The target is an HTH merR-type domain-containing protein from an unclassified *Novosphingobium*; the sequence shown may be one domain of it. Proteins of the MerR family are typically DNA-binding transcription regulators.

Target sequence: MPMSISQAACHAGSSAPTIRYYEAIGLVPNAARTDGGRRSYDWPDVKRLQFIRRARDFGMSIDQIRDLLVAEADADGSCTKARDIVQQRIDEVKERRLELARLETSLDAMAKRCDATCGPSPALPCTIFEDLADAAT

The binder is an antibody Fv, made of a heavy chain (HC) and a light chain (LC), with residues numbered sequentially along each chain as shown.

Starting design: VH: EVKLEESGGGLVQPGGSMKLSCAASGFTFSSSYMDWVRQSPEKGLEWVAEIGNTGYVIATNYAESVKGRFTISRDDSRSVVYLQMNNLKPEDTGIYYCTGDDFKYWGQGTTLTVSS VL: DIVLTQSPASLAVSLGQRATISCRASESLDDGGKKVLNWFQQKAGQPPKFLIYAASKLRSGVPARFSGSGSGTDFSLIIHPVEEDDTAVYFCQQAKDDKLTFGGGTKLEIK

The site combines helical residues of the target, among them Ile5, Gln7, His11, Arg20 and Glu23, with a loop running from Asn30 to Arg39. It is rich in positive charge: Arg20, Arg33, Arg38 and Arg39 all lie within reach of the binder, with Asp35 as a negative exception. In the starting design, HC Asp35, Glu50 and Asp102 form salt bridges with target Arg38, while the HC CDR-H2 loop lies along Gln7. The LC covers Arg33 to Gly37 and reaches Arg20 through Asp98. No binding was measured in this work: both the structures and the effects described are computed by a structure prediction model.

Round 1 tests HC Y33D + HC Y56F + LC A95N. HC Tyr33, in CDR-H1, packs against target Ser4 and Arg38. HC Tyr56, in CDR-H2, hydrogen-bonds through its side chain to the backbone of Met1 and lies against Met1, Met3, Gln7, His11 and Trp43. LC Ala95, in CDR-L3, makes a backbone hydrogen bond to Arg33 and packs on Gly37. Predicted binding is essentially unchanged, and the starting design is kept. HC Asp33 now forms a salt bridge with Arg38, HC Phe56 retains only slight contact with His11, and LC Asn95 keeps the contacts of Ala95. Phenylalanine lacks the hydroxyl of tyrosine, which probably explains the lost hydrogen bond; the new salt bridge may offset that loss, but the combined test cannot show this.

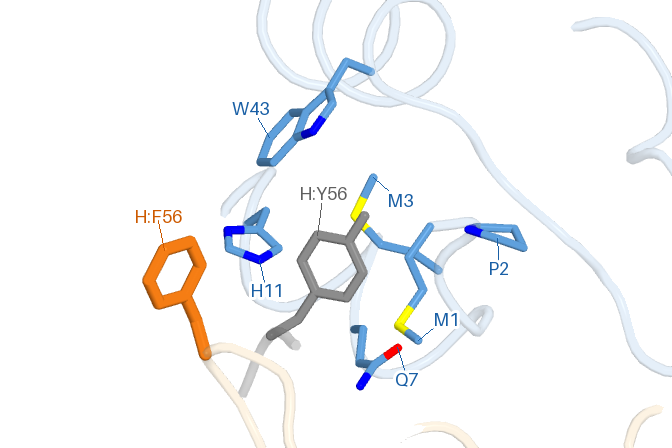
HC Y56F with target residues Met1, Pro2, Met3, Gln7, His11 and Trp43 in blue, the old side chain in gray and the new one in orange. Only one of the repeated predictions is pictured each time, with dashes for its possible hydrogen bonds; the discussion ignores those that don't recur across predictions.

Round 2 returns to the starting design and tests HC S31W + LC G32L + LC Y53K. HC Ser31, in CDR-H1, packs on target Met1; LC Gly32, in CDR-L1, makes only marginal contact with Asn30; LC Tyr53, a framework residue near CDR-L2, packs on Asp35. The combination ranks about level with the starting design and is not carried forward. HC Trp31 still packs on Met1, LC Leu32 now packs on Asn30, and LC Lys53 adds a salt bridge to Asp35. At the same time, LC Arg59 loses its own salt bridge with Asp35, so one positive charge appears to have replaced another, with little net gain.

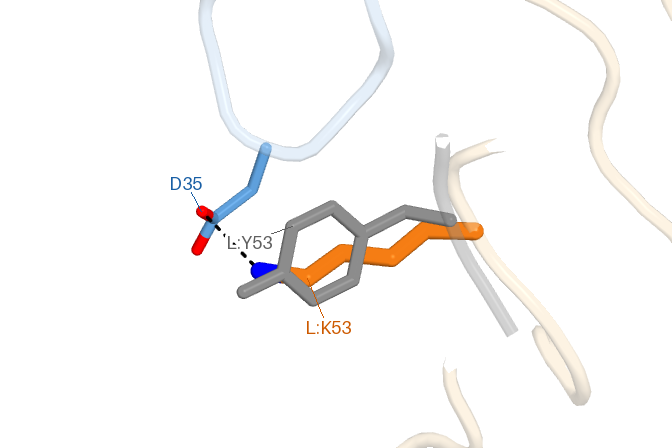
LC Y53K beside target residue Asp35.

Round 3 makes a single edit to the starting design, HC G52T. Glycine at this CDR-H2 position has no side chain to offer and only grazes target Gln7. The edit is favored by the calculation and is carried forward as the best design so far. HC Thr52 packs on Gln7 and hydrogen-bonds with it, and LC Asp31 gains a hydrogen bond to Asn30. A small polar side chain plausibly suits the polar Gln7 better than glycine does.

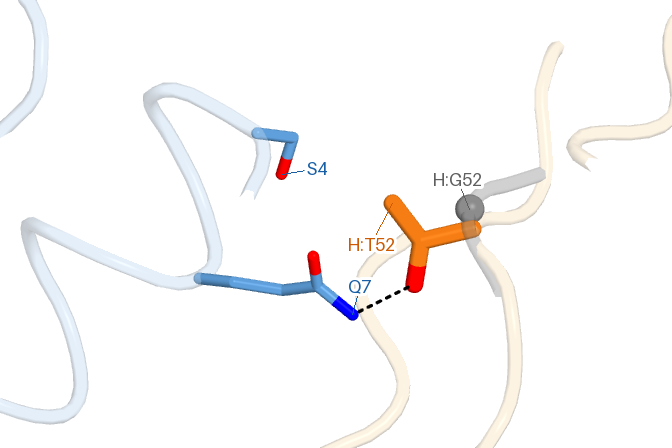
HC G52T with target residues Ser4 and Gln7.

Round 4 applies HC Y56Q + HC A59P + LC D31L. HC Tyr56 has the broad contacts described earlier, apart from His11, and HC Ala59, also in CDR-H2, packs on target Ser6. LC Asp31, in CDR-L1, forms salt bridges with Arg33 and Arg39 and a hydrogen bond to Asn30, although it also sits near the like-charged Glu23. Predicted binding is greatly reduced, so the edits are dropped. The model no longer places this variant reliably on the site, leaving no new contacts to interpret. Losing an aromatic ring and a negative charge could both contribute, as could the proline, but the three effects cannot be separated.

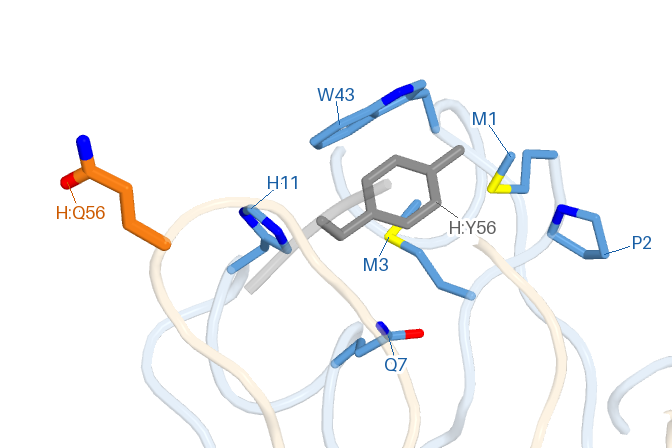
HC Y56Q, laid onto the earlier design's pose, with target residues Met1, Pro2, Met3, Gln7, His11 and Trp43.

Round 5 isolates LC R59N. LC Arg59, in CDR-L2, forms a salt bridge with target Asp35. Predicted binding is unchanged, and the arginine stays. LC Asn59 makes no lasting contact with the target, as might be expected from a shorter, uncharged side chain. The salt bridge therefore seems to contribute little to the ranking, perhaps because LC Tyr53 also covers Asp35.

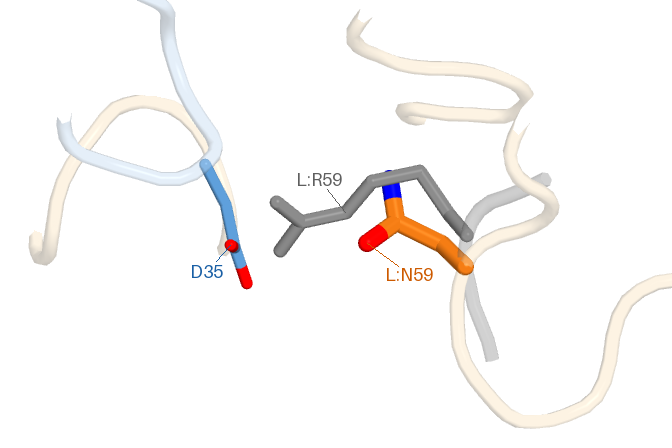
LC R59N near target residue Asp35.

Round 6 combines HC Y56T + HC A59P + HC D102Y. The first two positions touch the target as in round 4. HC Asp102, in CDR-H3, forms a salt bridge with target Arg38, and its side chain hydrogen-bonds to Thr34 and to the backbone of Gly36. The combination ranks far worse and is rejected. Again the model gives no dependable placement from which to read contacts. Tyrosine cannot replace aspartate's negative charge near Arg38, a likely handicap, but the blame cannot be divided among the edits.

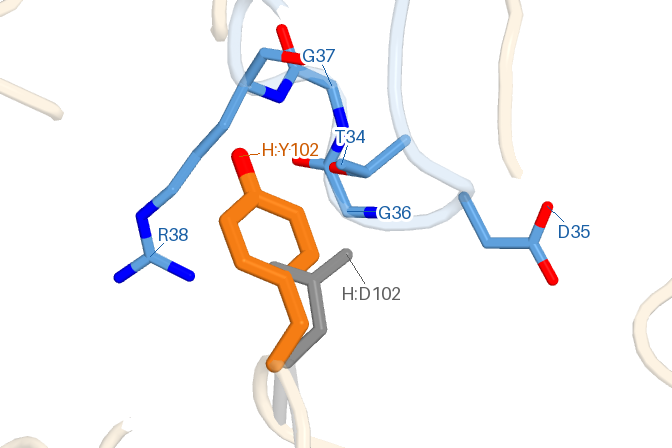
HC D102Y, laid onto the earlier design's pose, with target residues Thr34, Asp35, Gly36, Gly37 and Arg38.

Round 7 tests LC D98E alone. LC Asp98, in CDR-L3, forms a salt bridge with target Arg20. The predicted effect is positive, and the edit joins HC Thr52 in the best design so far. LC Glu98 keeps the bridge to Arg20, adds one to Arg39 and packs on Ile5; neighboring LC Asp97 also gains a salt bridge with Arg39. Glutamate has the same charge as aspartate on a longer side chain, and that extra reach is the probable advantage.

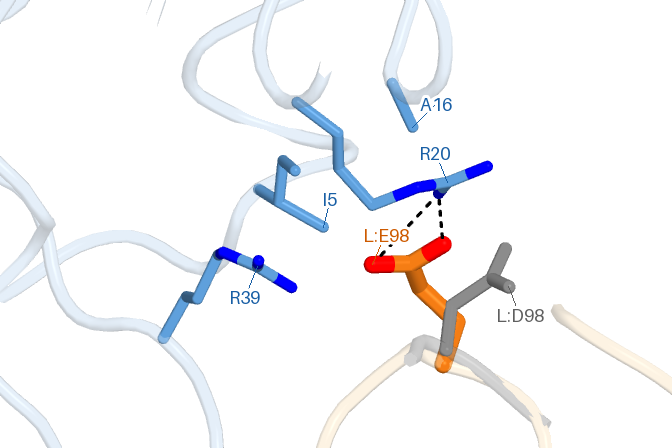
LC D98E with target residues Ile5, Ala16, Arg20 and Arg39.

Round 8 revisits the position with LC E98V, replacing the glutamate that pairs with Arg20 and Arg39 and packs on Ile5. Predicted binding is reduced, and LC Glu98 is retained. LC Val98 keeps only a faint contact with Ile5, while LC Asp97 loses its salt bridge with Arg20. Valine is compatible with the nonpolar Ile5 but carries no charge for the two arginines, which likely accounts for the drop.

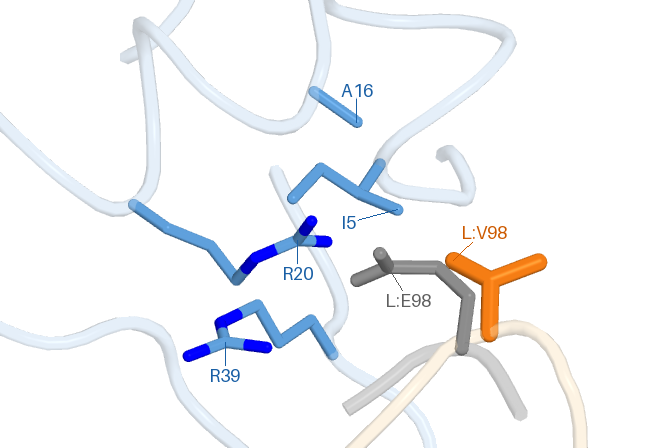
LC E98V with target residues Ile5, Ala16, Arg20 and Arg39.

Round 9 tests LC N38Y. LC Asn38, in CDR-L1, uses its side chain to hydrogen-bond to the backbone of target Gly36. The edit is disfavored by the calculation, and asparagine stays. LC Tyr38 packs on Gly36 and Gly37 but no longer makes that hydrogen bond, and LC Asp31 loses its own to Asn30. The larger aromatic surface apparently does not compensate for the lost polar contact.

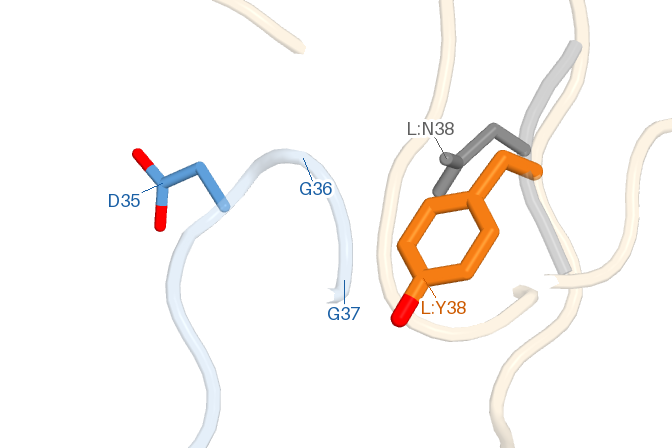
LC N38Y with target residues Asp35, Gly36 and Gly37.

Round 10 applies HC F103I + LC G32E + LC V36I. HC Phe103, in CDR-H3, packs on target Arg38; LC Gly32 lies at the edge of Asn30; LC Val36, in CDR-L1, packs on Arg33. The set ranks worse and is not adopted. HC Ile103 scarcely reaches Arg38, whereas LC Glu32 packs on Asn30 and LC Ile36 on both Arg33 and Gly37. LC Asp97 also loses its salt bridges with Arg20 and Arg39. The loss of aromatic contact with Arg38 may matter, but no single edit can be held responsible.

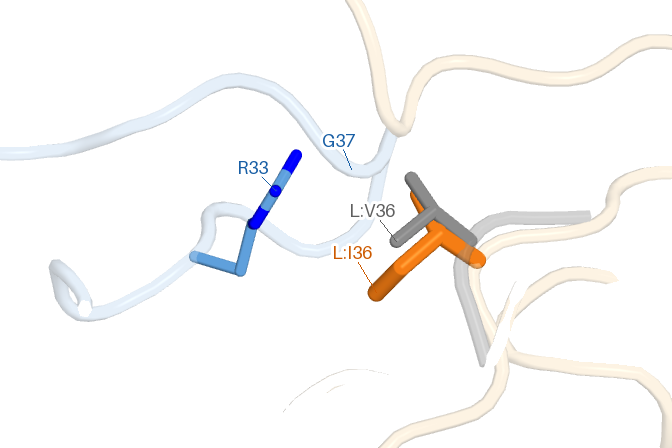
LC V36I with target residues Arg33 and Gly37.

Round 11 tests LC D97R. LC Asp97, in CDR-L3, packs on target Arg20 and forms salt bridges with Arg20 and Arg39. The predicted effect is negative, and aspartate is kept. LC Arg97 makes no stable contact with the target. Reversing the charge puts a positive side chain near two arginines, so repulsion is the likely reason.

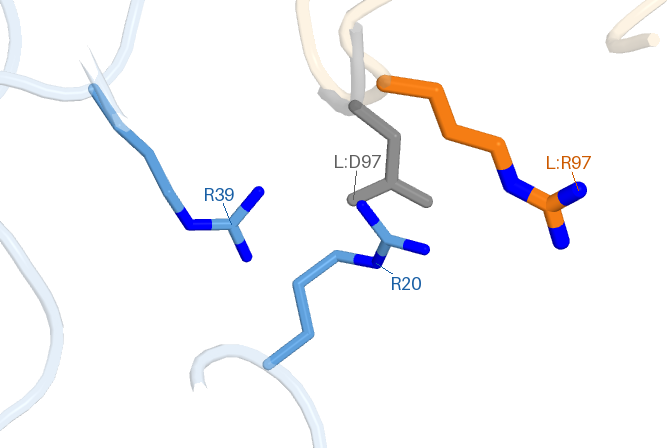
LC D97R with target residues Arg20 and Arg39.

Round 12 tests HC S31I, at a serine that now has only slight contact with target Met1. Predicted binding does not change appreciably, and the serine remains. HC Ile31 does pack on Met1, as a larger nonpolar side chain plausibly would, yet this added contact brings no predicted benefit.

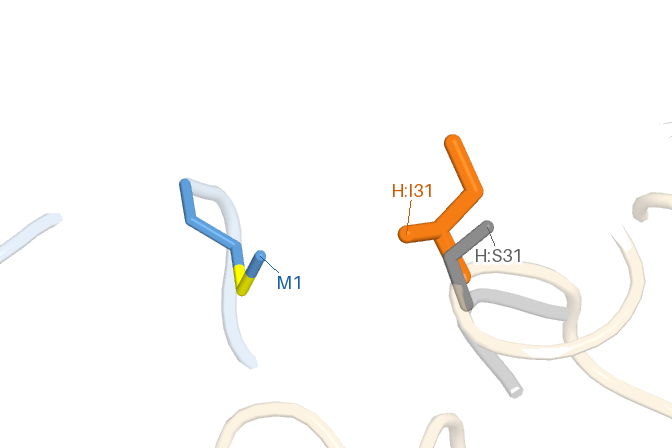
HC S31I beside target residue Met1.

Round 13 combines HC N53P + HC I58T + LC Y53R. HC Asn53, in CDR-H2, hydrogen-bonds to target Gln7 through both its backbone and its side chain. HC Ile58, in the same loop, has no lasting target contact, and LC Tyr53 packs on Asp35. The combination ranks better and becomes the best design so far. HC Pro53 keeps the backbone hydrogen bond, HC Thr58 only skims Gln7, and LC Arg53 both packs on Asp35 and forms a salt bridge with it. HC Tyr56 gives up its contacts with Met1 and Met3 but packs on His11. The new opposite-charge pair at Asp35 may help, though the gain belongs to the set as a whole.

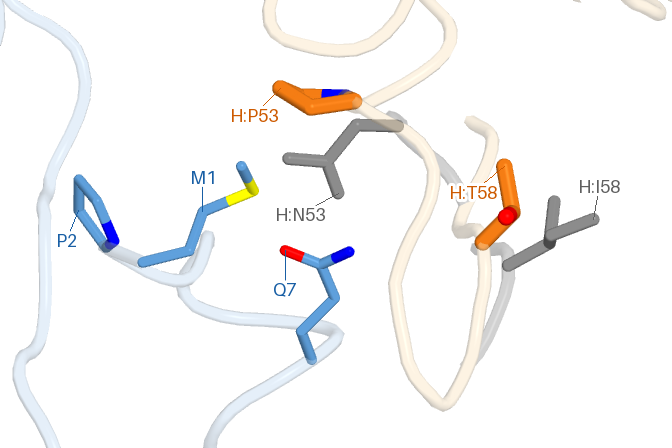
HC N53P + HC I58T with target residues Met1, Pro2 and Gln7.

Round 14 tests LC E98D in this new background, where LC Glu98 again packs on target Ile5 and pairs with Arg20 and Arg39. Predicted binding is reduced, and glutamate is kept. LC Asp98 makes no lasting contact, and LC Asp97 loses its salt bridge with Arg39. The charge is unchanged, so the shorter side chain is the likely weakness.

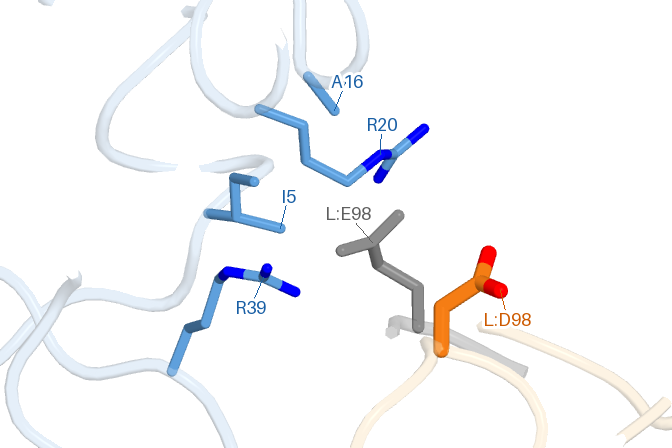
LC E98D with target residues Ile5, Ala16, Arg20 and Arg39.

The best design overall is therefore the one from round 13, carrying HC G52T + HC N53P + HC I58T + LC Y53R + LC D98E. It ranks far better than the starting design, although confidence in its predicted interface is only moderate.

Final design: VH: EVKLEESGGGLVQPGGSMKLSCAASGFTFSSSYMDWVRQSPEKGLEWVAEITPTGYVTATNYAESVKGRFTISRDDSRSVVYLQMNNLKPEDTGIYYCTGDDFKYWGQGTTLTVSS VL: DIVLTQSPASLAVSLGQRATISCRASESLDDGGKKVLNWFQQKAGQPPKFLIRAASKLRSGVPARFSGSGSGTDFSLIIHPVEEDDTAVYFCQQAKDEKLTFGGGTKLEIK

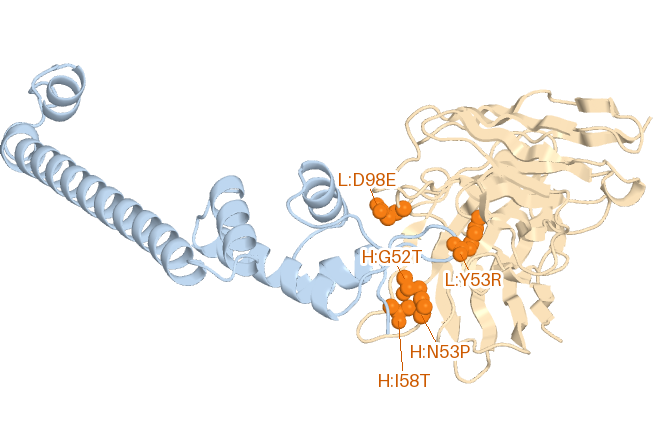
The whole final complex, with the target in pale blue, the binder in pale orange and the side chains that differ from the starting design as orange spheres.

Taken together, the predictions favor a binder that answers this site's arginines with well-placed negative charge. The clearest case is LC position 98, where glutamate outranks both aspartate and valine: charge and length both appear to matter beside Arg20 and Arg39. LC position 97 should stay negative, since arginine there is disfavored. HC Asp35, Glu50 and Asp102 all pair with Arg38 in the final model; the first two were never varied, and Asp102 was changed only within a failed combination, so keeping them is a sensible precaution rather than a tested rule.

Around Gln7, the predictions favor threonine over glycine at HC position 52. Proline at HC position 53 is compatible with a better ranking, but its own contribution is unknown. At the Gly36 backbone, LC position 38 favors asparagine, with its small polar side chain, over bulky tyrosine. Near Asp35, a positive side chain at LC position 53 is reasonable but unproven: lysine came with no net change and arginine with a gain, each alongside other edits. LC Arg59 appears dispensable, at least when tyrosine occupies position 53.

Extra contact with Met1 is a poor goal, as larger side chains at HC position 31 bring no predicted gain. Proline at HC position 59 is best avoided for now, along with glutamine or threonine at HC position 56, because both combinations containing such changes fare far worse; which edit does the damage remains open. The broader lesson is that adding contact is not enough: the predictions reward side chains whose charge, polarity and length match the target residues they face.